The target was cytochrome C554 from Alphaproteobacteria.

Target sequence: MKRVATAAAIAAVSIWAAGAASADPAAGREKAAMCQVCHGLDGIGKNPEVPHIAGESEIYLMAQLRAFRSGERQHQQMSIIAQSLSDEDIRDLADYYASIKFEVTVPDY

Starting nanobody, numbered sequentially along the chain: DVQLQESGGGLVQAGGSLRLSCAASGSTGRIYMAGWWRQAPGKEREFVARIWSSGNTGLADSVKGRFTISIDSAENTLALQMNRLKPEDTAVYYCFAISSGLYWGQGTQVTVSS

Here is the predicted structure of the unmutated complex.
Amino acid sequence: MKRVATAAAIAAVSIWAAGAASADPAAGREKAAMCQVCHGLDGIGKNPEVPHIAGESEIYLMAQLRAFRSGERQHQQMSIIAQSLSDEDIRDLADYYASIKFEVTVPDY
Amino acid sequence: DVQLQESGGGLVQAGGSLRLSCAASGSTGRIYMAGWWRQAPGKEREFVARIWSSGNTGLADSVKGRFTISIDSAENTLALQMNRLKPEDTAVYYCFAISSGLYWGQGTQVTVSS
Repeated sequence: MKRVATAAAIAAVSIWAAGAASADPAAGREKAAMCQVCHGLDGIGKNPEVPHIAGESEIYLMAQLRAFRSGERQHQQMSIIAQSLSDEDIRDLADYYASIKFEVTVPDY
Repeated sequence: DVQLQESGGGLVQAGGSLRLSCAASGSTGRIYMAGWWRQAPGKEREFVARIWSSGNTGLADSVKGRFTISIDSAENTLALQMNRLKPEDTAVYYCFAISSGLYWGQGTQVTVSS
């Protein structure tokens, strides 16, 4: 369990909350350091078989991470990685990658 | 590359305790997360516990309250403290680490007799 307070509010950060933590894109960015080897911190896949996930729907990202974790979706590496993620981790990561803005250039054919 | 070596497995009676250790070598990069999976005879491998480099821990429901995962800074090793062991905990325990990729140890046998 990690509560990330911005540096400005350290003294107020330790309050124990009873409810589920909301998504936090800053906490997600910190966690994404683990993902960047394959997906990039910018969400751009680092090899041909790794999907780009920059700006992908937060709902879809959460659903896919949960599917990997439960075994409904299988992949040699992602199934293992996802099972190590809590619900909070999944929300934070999905929020971070969904927050990435990107631009698309459609090729002339 | 990261090489992982488990130790501390063995035979223990139900209700007993055991401490597994995992040492990493060969790594020059950052380890972001490490933890343990296990595989019981005739069963699929299952998640046990993990720790983020930040120190945040997570455990499978089946072991919550009985197992603790930690980094032993004095020995620079990942540790799994297993208390109140049950015959159902009998399995090969594998250490894993996520750094430049996903790395696994060779496994250590834990046998809990009734």

Nothing was tested in the laboratory, so all structures and binding outcomes are model predictions.

## Round 1: G58→H + L102→N

The binder's G58, in CDR2, had no steady target contact, while L102, in CDR3, rested against the target's I80. In the double variant, predicted binding was stronger than in the starting design, and it became the baseline for further swaps.

H58 lay against the target's loop residue S86, and N102 only grazed Q77 and I81. The binder's framework residues W37 and F47 gained hydrogen bonds to the target's Q83, the latter involving backbone. Histidine may have filled space that glycine left empty, although neither swap was tested alone.

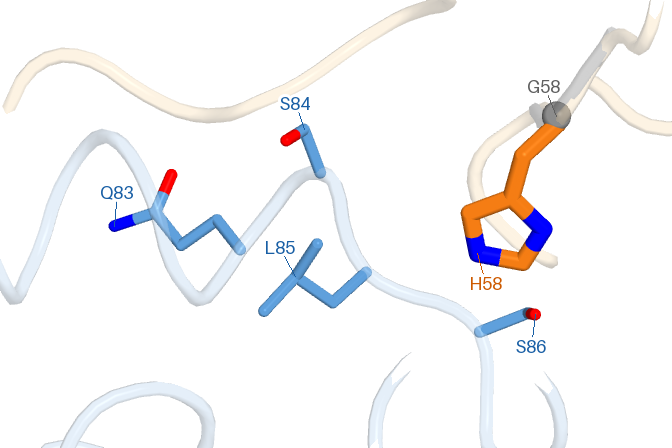
G58→H near the target's Q83 to S86, with the old binder laid onto the new pose, the old residue gray, the new orange and the target blue. Throughout, dashed lines are the polar contacts of just the one model drawn; the text goes by what most predictions agree on, which may be fewer bonds.

## Round 2: R50→Y + S54→H

The binder's R50, in CDR2, lay against the target's S84, hydrogen-bonded to its backbone and formed a salt bridge with D89. Nearby, S54 brushed the target's E30. With both swaps, the baseline remained by far the better predicted binder.

No reliable pose emerged. Losing the positive charge opposite D89 was a plausible cause, but S54→H could have contributed.

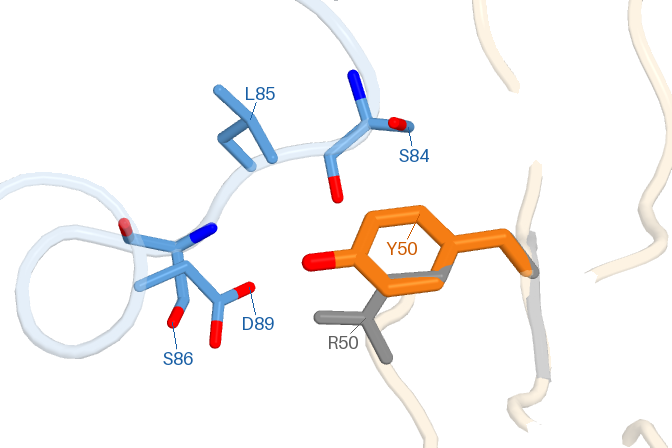
R50→Y near the target's S84, L85, S86 and D89, with the variant laid onto the earlier pose.

## Round 3: M33→T + F96→M

The binder's M33, in CDR1, grazed the target's S84, and F96, in CDR3, sat against I81. The variant lost much of its predicted affinity.

T33 touched the target's M34, but M96 held no steady contact. The binder's Y32 also left M34, and W37 lost its hydrogen bond to Q83. A flexible chain may have covered I81 less well than a ring, though the two swaps could not be separated.

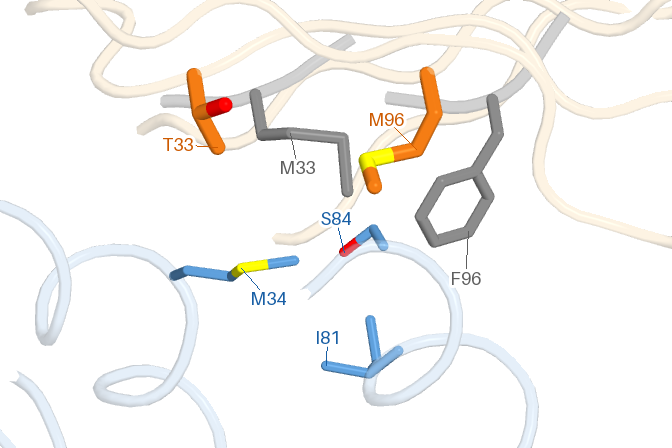
M33→T + F96→M near the target's M34, I81 and S84.

## Round 4: M33→Q + H58→T

The binder's M33 lightly touched the target's S84, and H58 rested on S86. Where these swaps were made, computed affinity fell sharply.

The complex could not be modelled with confidence. A more polar residue at 33, the missing ring at 58, or both may have been responsible.

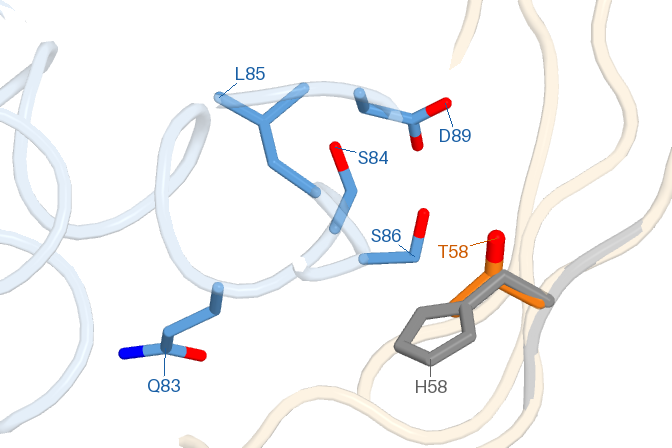
H58→T near the target's Q83 to S86 and D89, with the variant laid onto the earlier pose.

## Round 5: H58→N

This swap replaced only the binder's histidine facing the target's S86. In the variant, the modelled association was far weaker than in the baseline.

No dependable pose was found. Asparagine can mimic some of histidine's hydrogen bonding, so the result suggested that the ring's size and flat surface mattered.

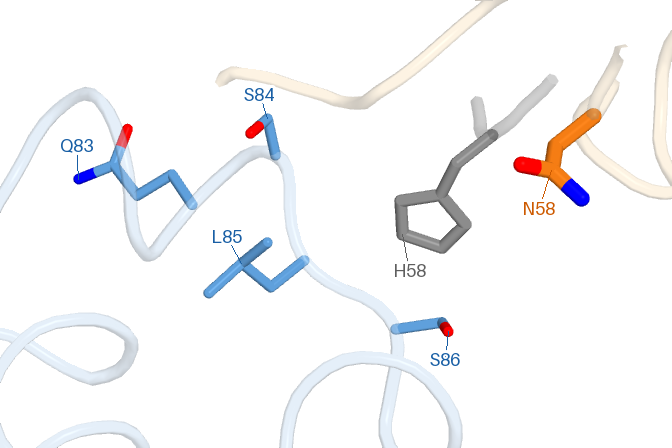
H58→N near the target's Q83 to S86.

## Round 6: I98→V

The binder's I98, in CDR3, lay against the target's M34 and I81. With valine there, the baseline was outperformed in the prediction, and the swap was carried forward.

V98 touched both residues only lightly, while the binder's F96 gained contact with I80. Removing one carbon probably let the neighboring ring settle against the target's helix while keeping the patch hydrophobic.

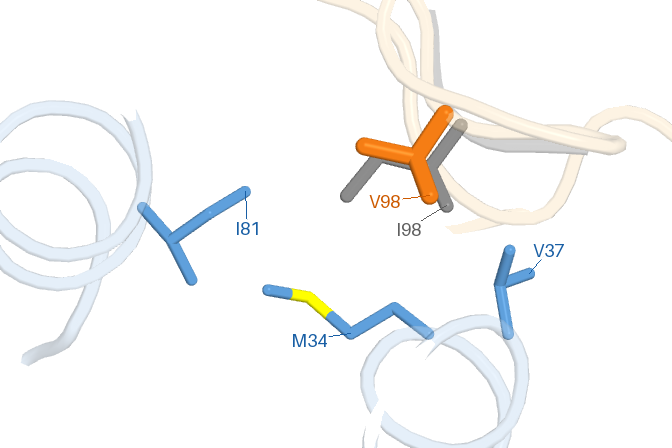
I98→V near the target's M34, V37 and I81.

## Round 7: Y32→E + F96→W

The binder's Y32, in CDR1, covered the target's A33 and M34, and F96 covered I80 and I81. The variant lost a great deal of predicted affinity.

The pose shifted, with E32 reaching only A33 and W96 lying against I81 and S84. The binder's W37 lost its hydrogen bond to Q83 and its contact with S84. Both a charge on a nonpolar patch and a bulkier ring beside the helix were plausible liabilities.

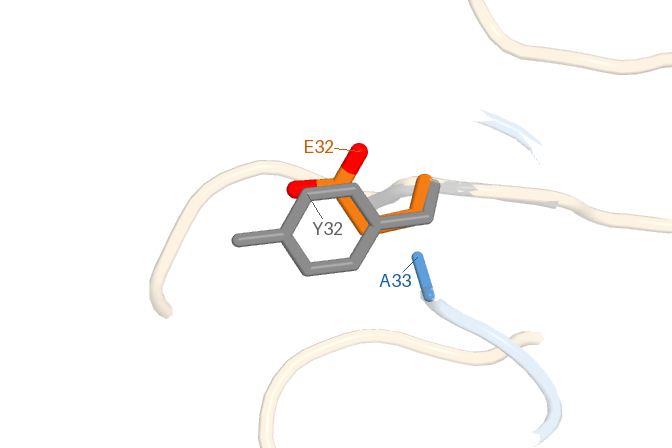
Y32→E near the target's A33, with the old binder laid onto the new pose.

## Round 8: Y32→H

The binder's tyrosine over the target's A33 and M34 was next replaced alone. With this swap, computed affinity slipped.

H32 kept both contacts, but the pose moved and the binder's F96 came off I80. The smaller, more polar ring may have supported the original orientation less well.

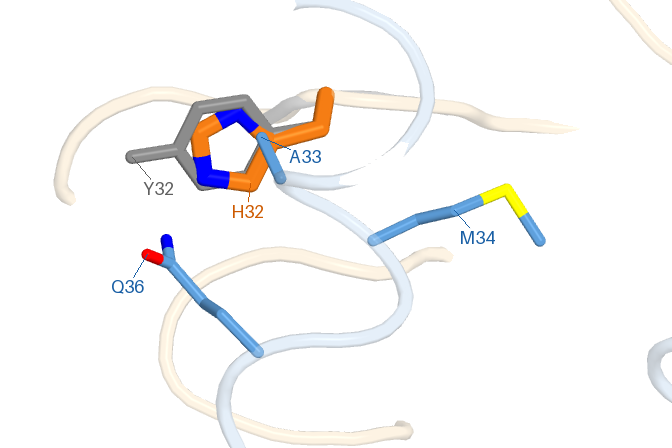
Y32→H near the target's A33, M34 and Q36, with the old binder laid onto the new pose.

## Round 9: R50→K + H58→D

The binder's R50 engaged the target's S84 and D89, and H58 touched S86. In this variant, predicted binding was weaker than in the baseline.

K50 preserved arginine's interactions, but D58 placed a negative charge near the target's D89. The pose shifted, and new contacts, including a salt bridge from the binder's R30 to the target's E30, came with losses at M34, I80 and Q83. Charge repulsion was a likely factor, although lysine's own effect remained unknown.

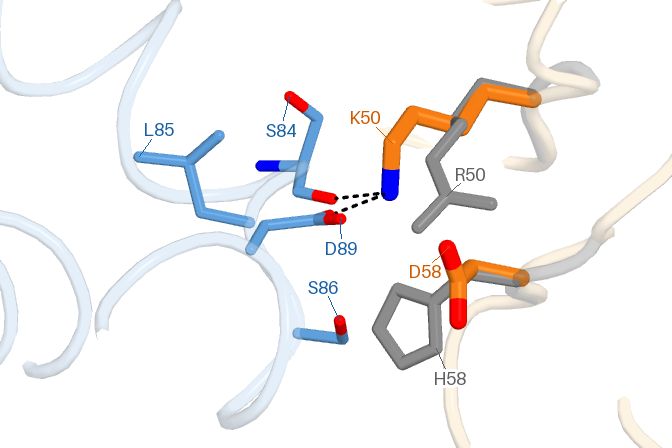
R50→K + H58→D near the target's S84, L85, S86 and D89, with the old binder laid onto the new pose.

## Round 10: S54→G

The binder's S54 made only glancing contact with the target's E30. With glycine there, the baseline was roughly matched as a predicted binder and stayed in place.

G54 had no steady contact, which suggested that the serine side chain had contributed little in this design.

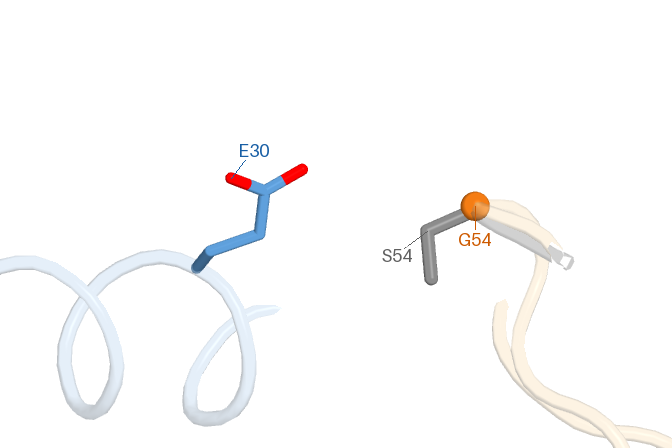
S54→G near the target's E30.

## Round 11: S100→K

The binder's S100, in CDR3, brushed the target's V37. The variant approximately kept its computed affinity and was not adopted.

K100 grazed Q36 and V37 in a shifted pose. The binder's R30, W37 and W52 gained polar interactions with the target's E30, I80 backbone and D89, respectively. These may have offset the loss of Y32 from M34, F96 from I80 and the W37 hydrogen bond to Q83.

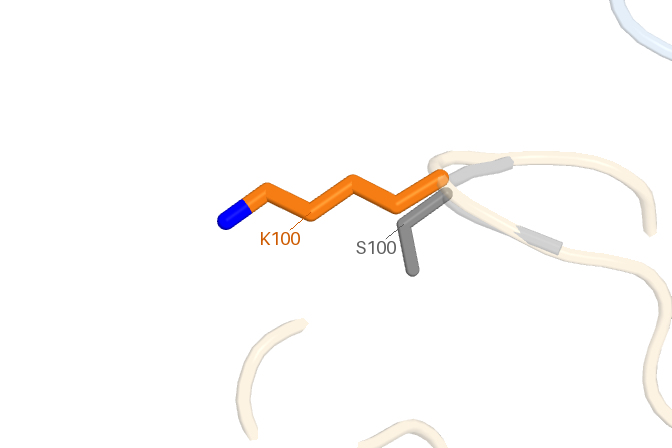
S100→K, with the old binder laid onto the new pose and no target residue close enough to be drawn.

## Round 12: R50→N

The binder's R50, which linked the target's S84 backbone and D89, was now changed alone. Where asparagine replaced it, predicted affinity dropped steeply.

No reliable pose was obtained. Asparagine is polar but short and neutral, so it probably could not span both sites, and it could not form the salt bridge.

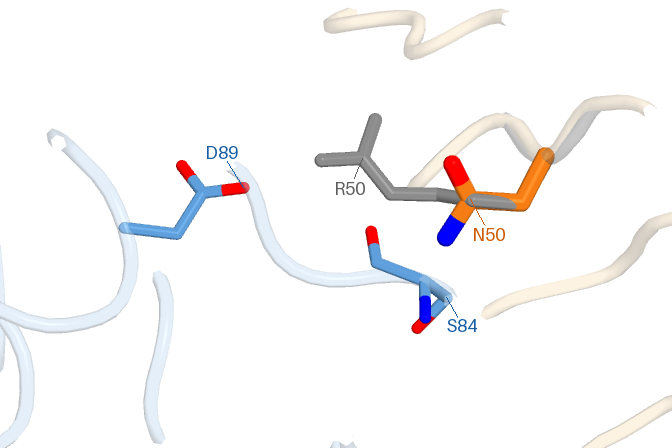
R50→N near the target's S84 and D89, with the variant laid onto the earlier pose.

## Round 13: R50→L

The same binder arginine, facing the target's S84 and D89, was exchanged for a hydrophobic residue. In this variant, modelled binding was far weaker than in the baseline.

The pose was again uncertain. Leucine's side chain offers neither charge nor hydrogen bonding. Of the replacements at 50, only lysine had retained a defined pose, pointing to a need for a long, positive side chain.

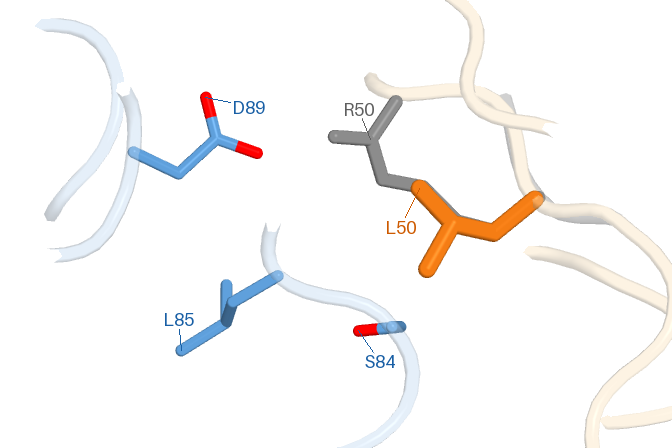
R50→L near the target's S84, L85 and D89, with the variant laid onto the earlier pose.

## Round 14: F96→L

The binder's F96 spanned the target's I80 and I81. With leucine there, the baseline remained the better predicted binder.

L96 only just reached I80. Hydrophobicity alone was apparently insufficient without the ring's breadth to cover both isoleucines.

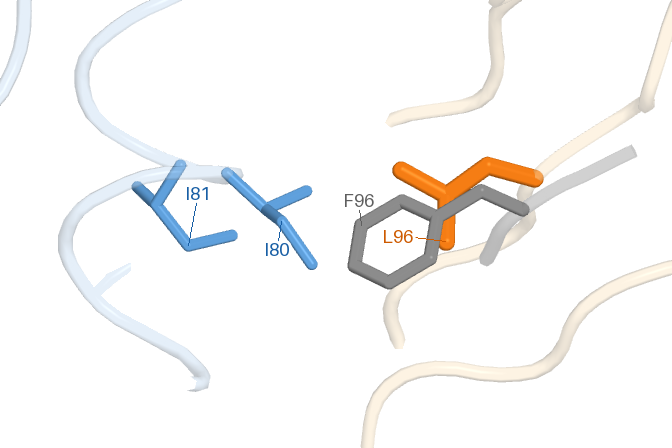
F96→L near the target's I80 and I81.

## Round 15: W52→M

The binder's W52, in CDR2, lay against the target's K31, M34 and D89. The variant gained predicted affinity and became the baseline.

M52 retained K31 and M34 but gave up D89, and the binder's S54 settled against E30. The slimmer, flexible side chain probably fitted the nonpolar parts of K31 and M34 while allowing the loop closer to the helix.

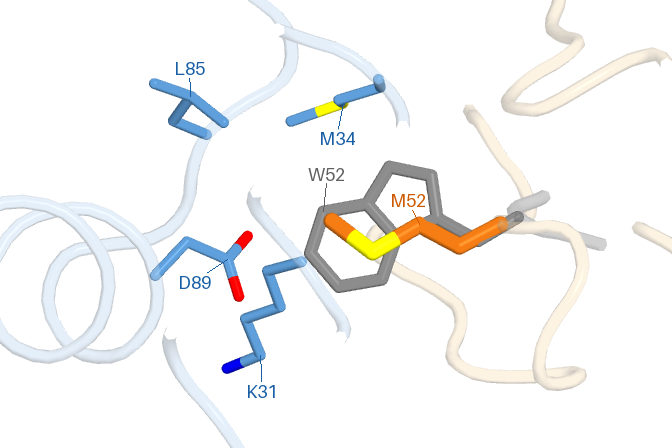
W52→M near the target's K31, M34, L85 and D89.

## Round 16: N56→Y

The binder's N56, in CDR2, lightly touched the target's K31 and D89. With this swap, computed affinity fell a long way.

Y56 pressed against K31, the pose shifted, and the binder's S54 left E30. The large ring may have displaced the loop, but these few contact changes did not explain the size of the loss.

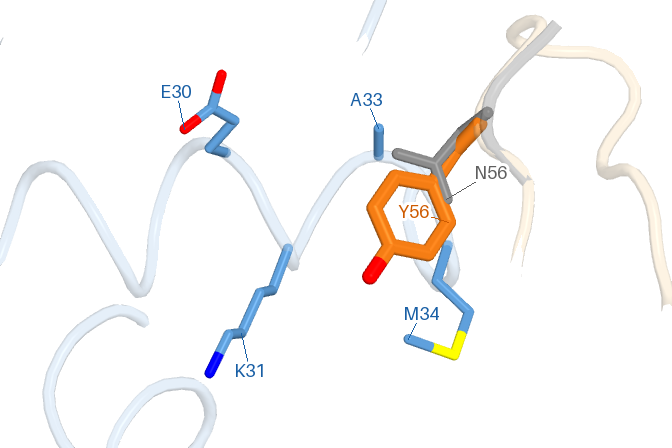
N56→Y near the target's E30, K31, A33 and M34, with the old binder laid onto the new pose.

## Round 17: M33→V + G101→A

The binder's M33 now rested on the target's M34, and G101, in CDR3, grazed V37. In the double variant, predicted binding was much weaker than in the baseline.

Both new residues kept those contacts, but the pose moved. Despite gains by the binder's F47 and H58, Y32 left M34, S54 left E30 and W37 lost its hydrogen bond to Q83. Branching at 33 or reduced backbone freedom at 101 could each have altered the loops.

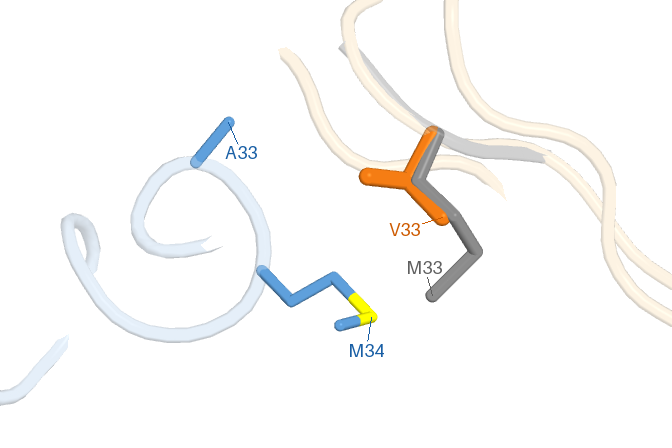
M33→V near the target's A33 and M34, with the old binder laid onto the new pose.

## Round 18: F96→W

The binder's phenylalanine on the target's I80 and I81 was enlarged, this time without a second swap. With tryptophan there, the baseline stayed ahead in predicted binding.

W96 contacted I80 and S84 but left I81. The binder's V98 and N102 gained contacts, whereas W37 lost S84 and its hydrogen bond to Q83, and F47 came away from Q83. The larger ring probably disturbed the framework's fit against the helix.

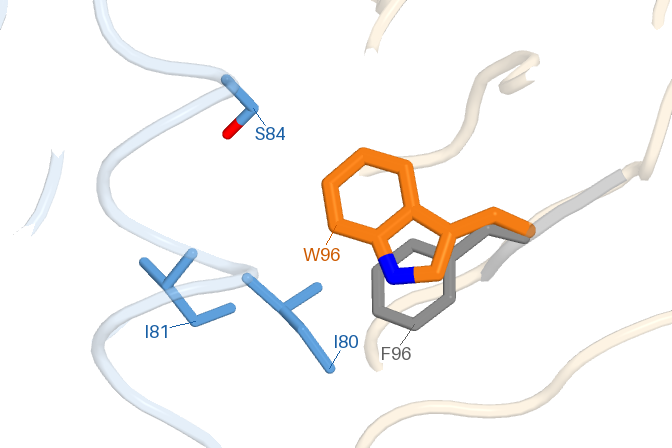
F96→W near the target's I80, I81 and S84, with the old binder laid onto the new pose.

## The final design

The best design was the round 15 variant, carrying W52→M + G58→H + I98→V + L102→N. Its interface was modelled with confidence, and its predicted binding was far stronger than that of the starting nanobody.

Final sequence: DVQLQESGGGLVQAGGSLRLSCAASGSTGRIYMAGWWRQAPGKEREFVARIMSSGNTHLADSVKGRFTISIDSAENTLALQMNRLKPEDTAVYYCFAVSSGNYWGQGTQVTVSS

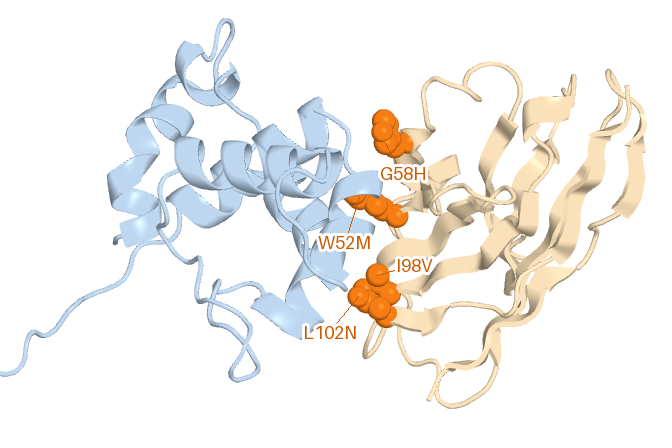
The whole final complex, with the target pale blue, the binder pale orange and the side chains that differ from the start as orange spheres.

## What the predictions favored

The predictions favored close, uncrowded coverage of two helical patches on the target. At I80 to S84, the binder's F96 suited the isoleucines better than leucine or tryptophan. The framework aromatics W37, F47 and W104, which were never varied, completed this surface, with W37 hydrogen-bonding to the target's Q83. Around the target's M34, the favored binder residues were tyrosine at 32, a flexible methionine at 52 and a compact valine at 98. The binder's M33 was retained, but its replacements were only tested in pairs.

Beside these patches, the predictions called for a long, positive side chain at binder position 50, with arginine linking the target's S84 backbone and D89, and for histidine at 58 against S86. Binder positions 54 and 100 tolerated glycine and lysine, respectively, without benefit. The predictions disfavored neutral residues at 50, loss of the ring at 58, a bulky aromatic at 56 and, less certainly, negative charge near the target's D89. Extra contacts alone were a poor guide, since the swaps of single residues that improved predicted binding both made a side chain smaller.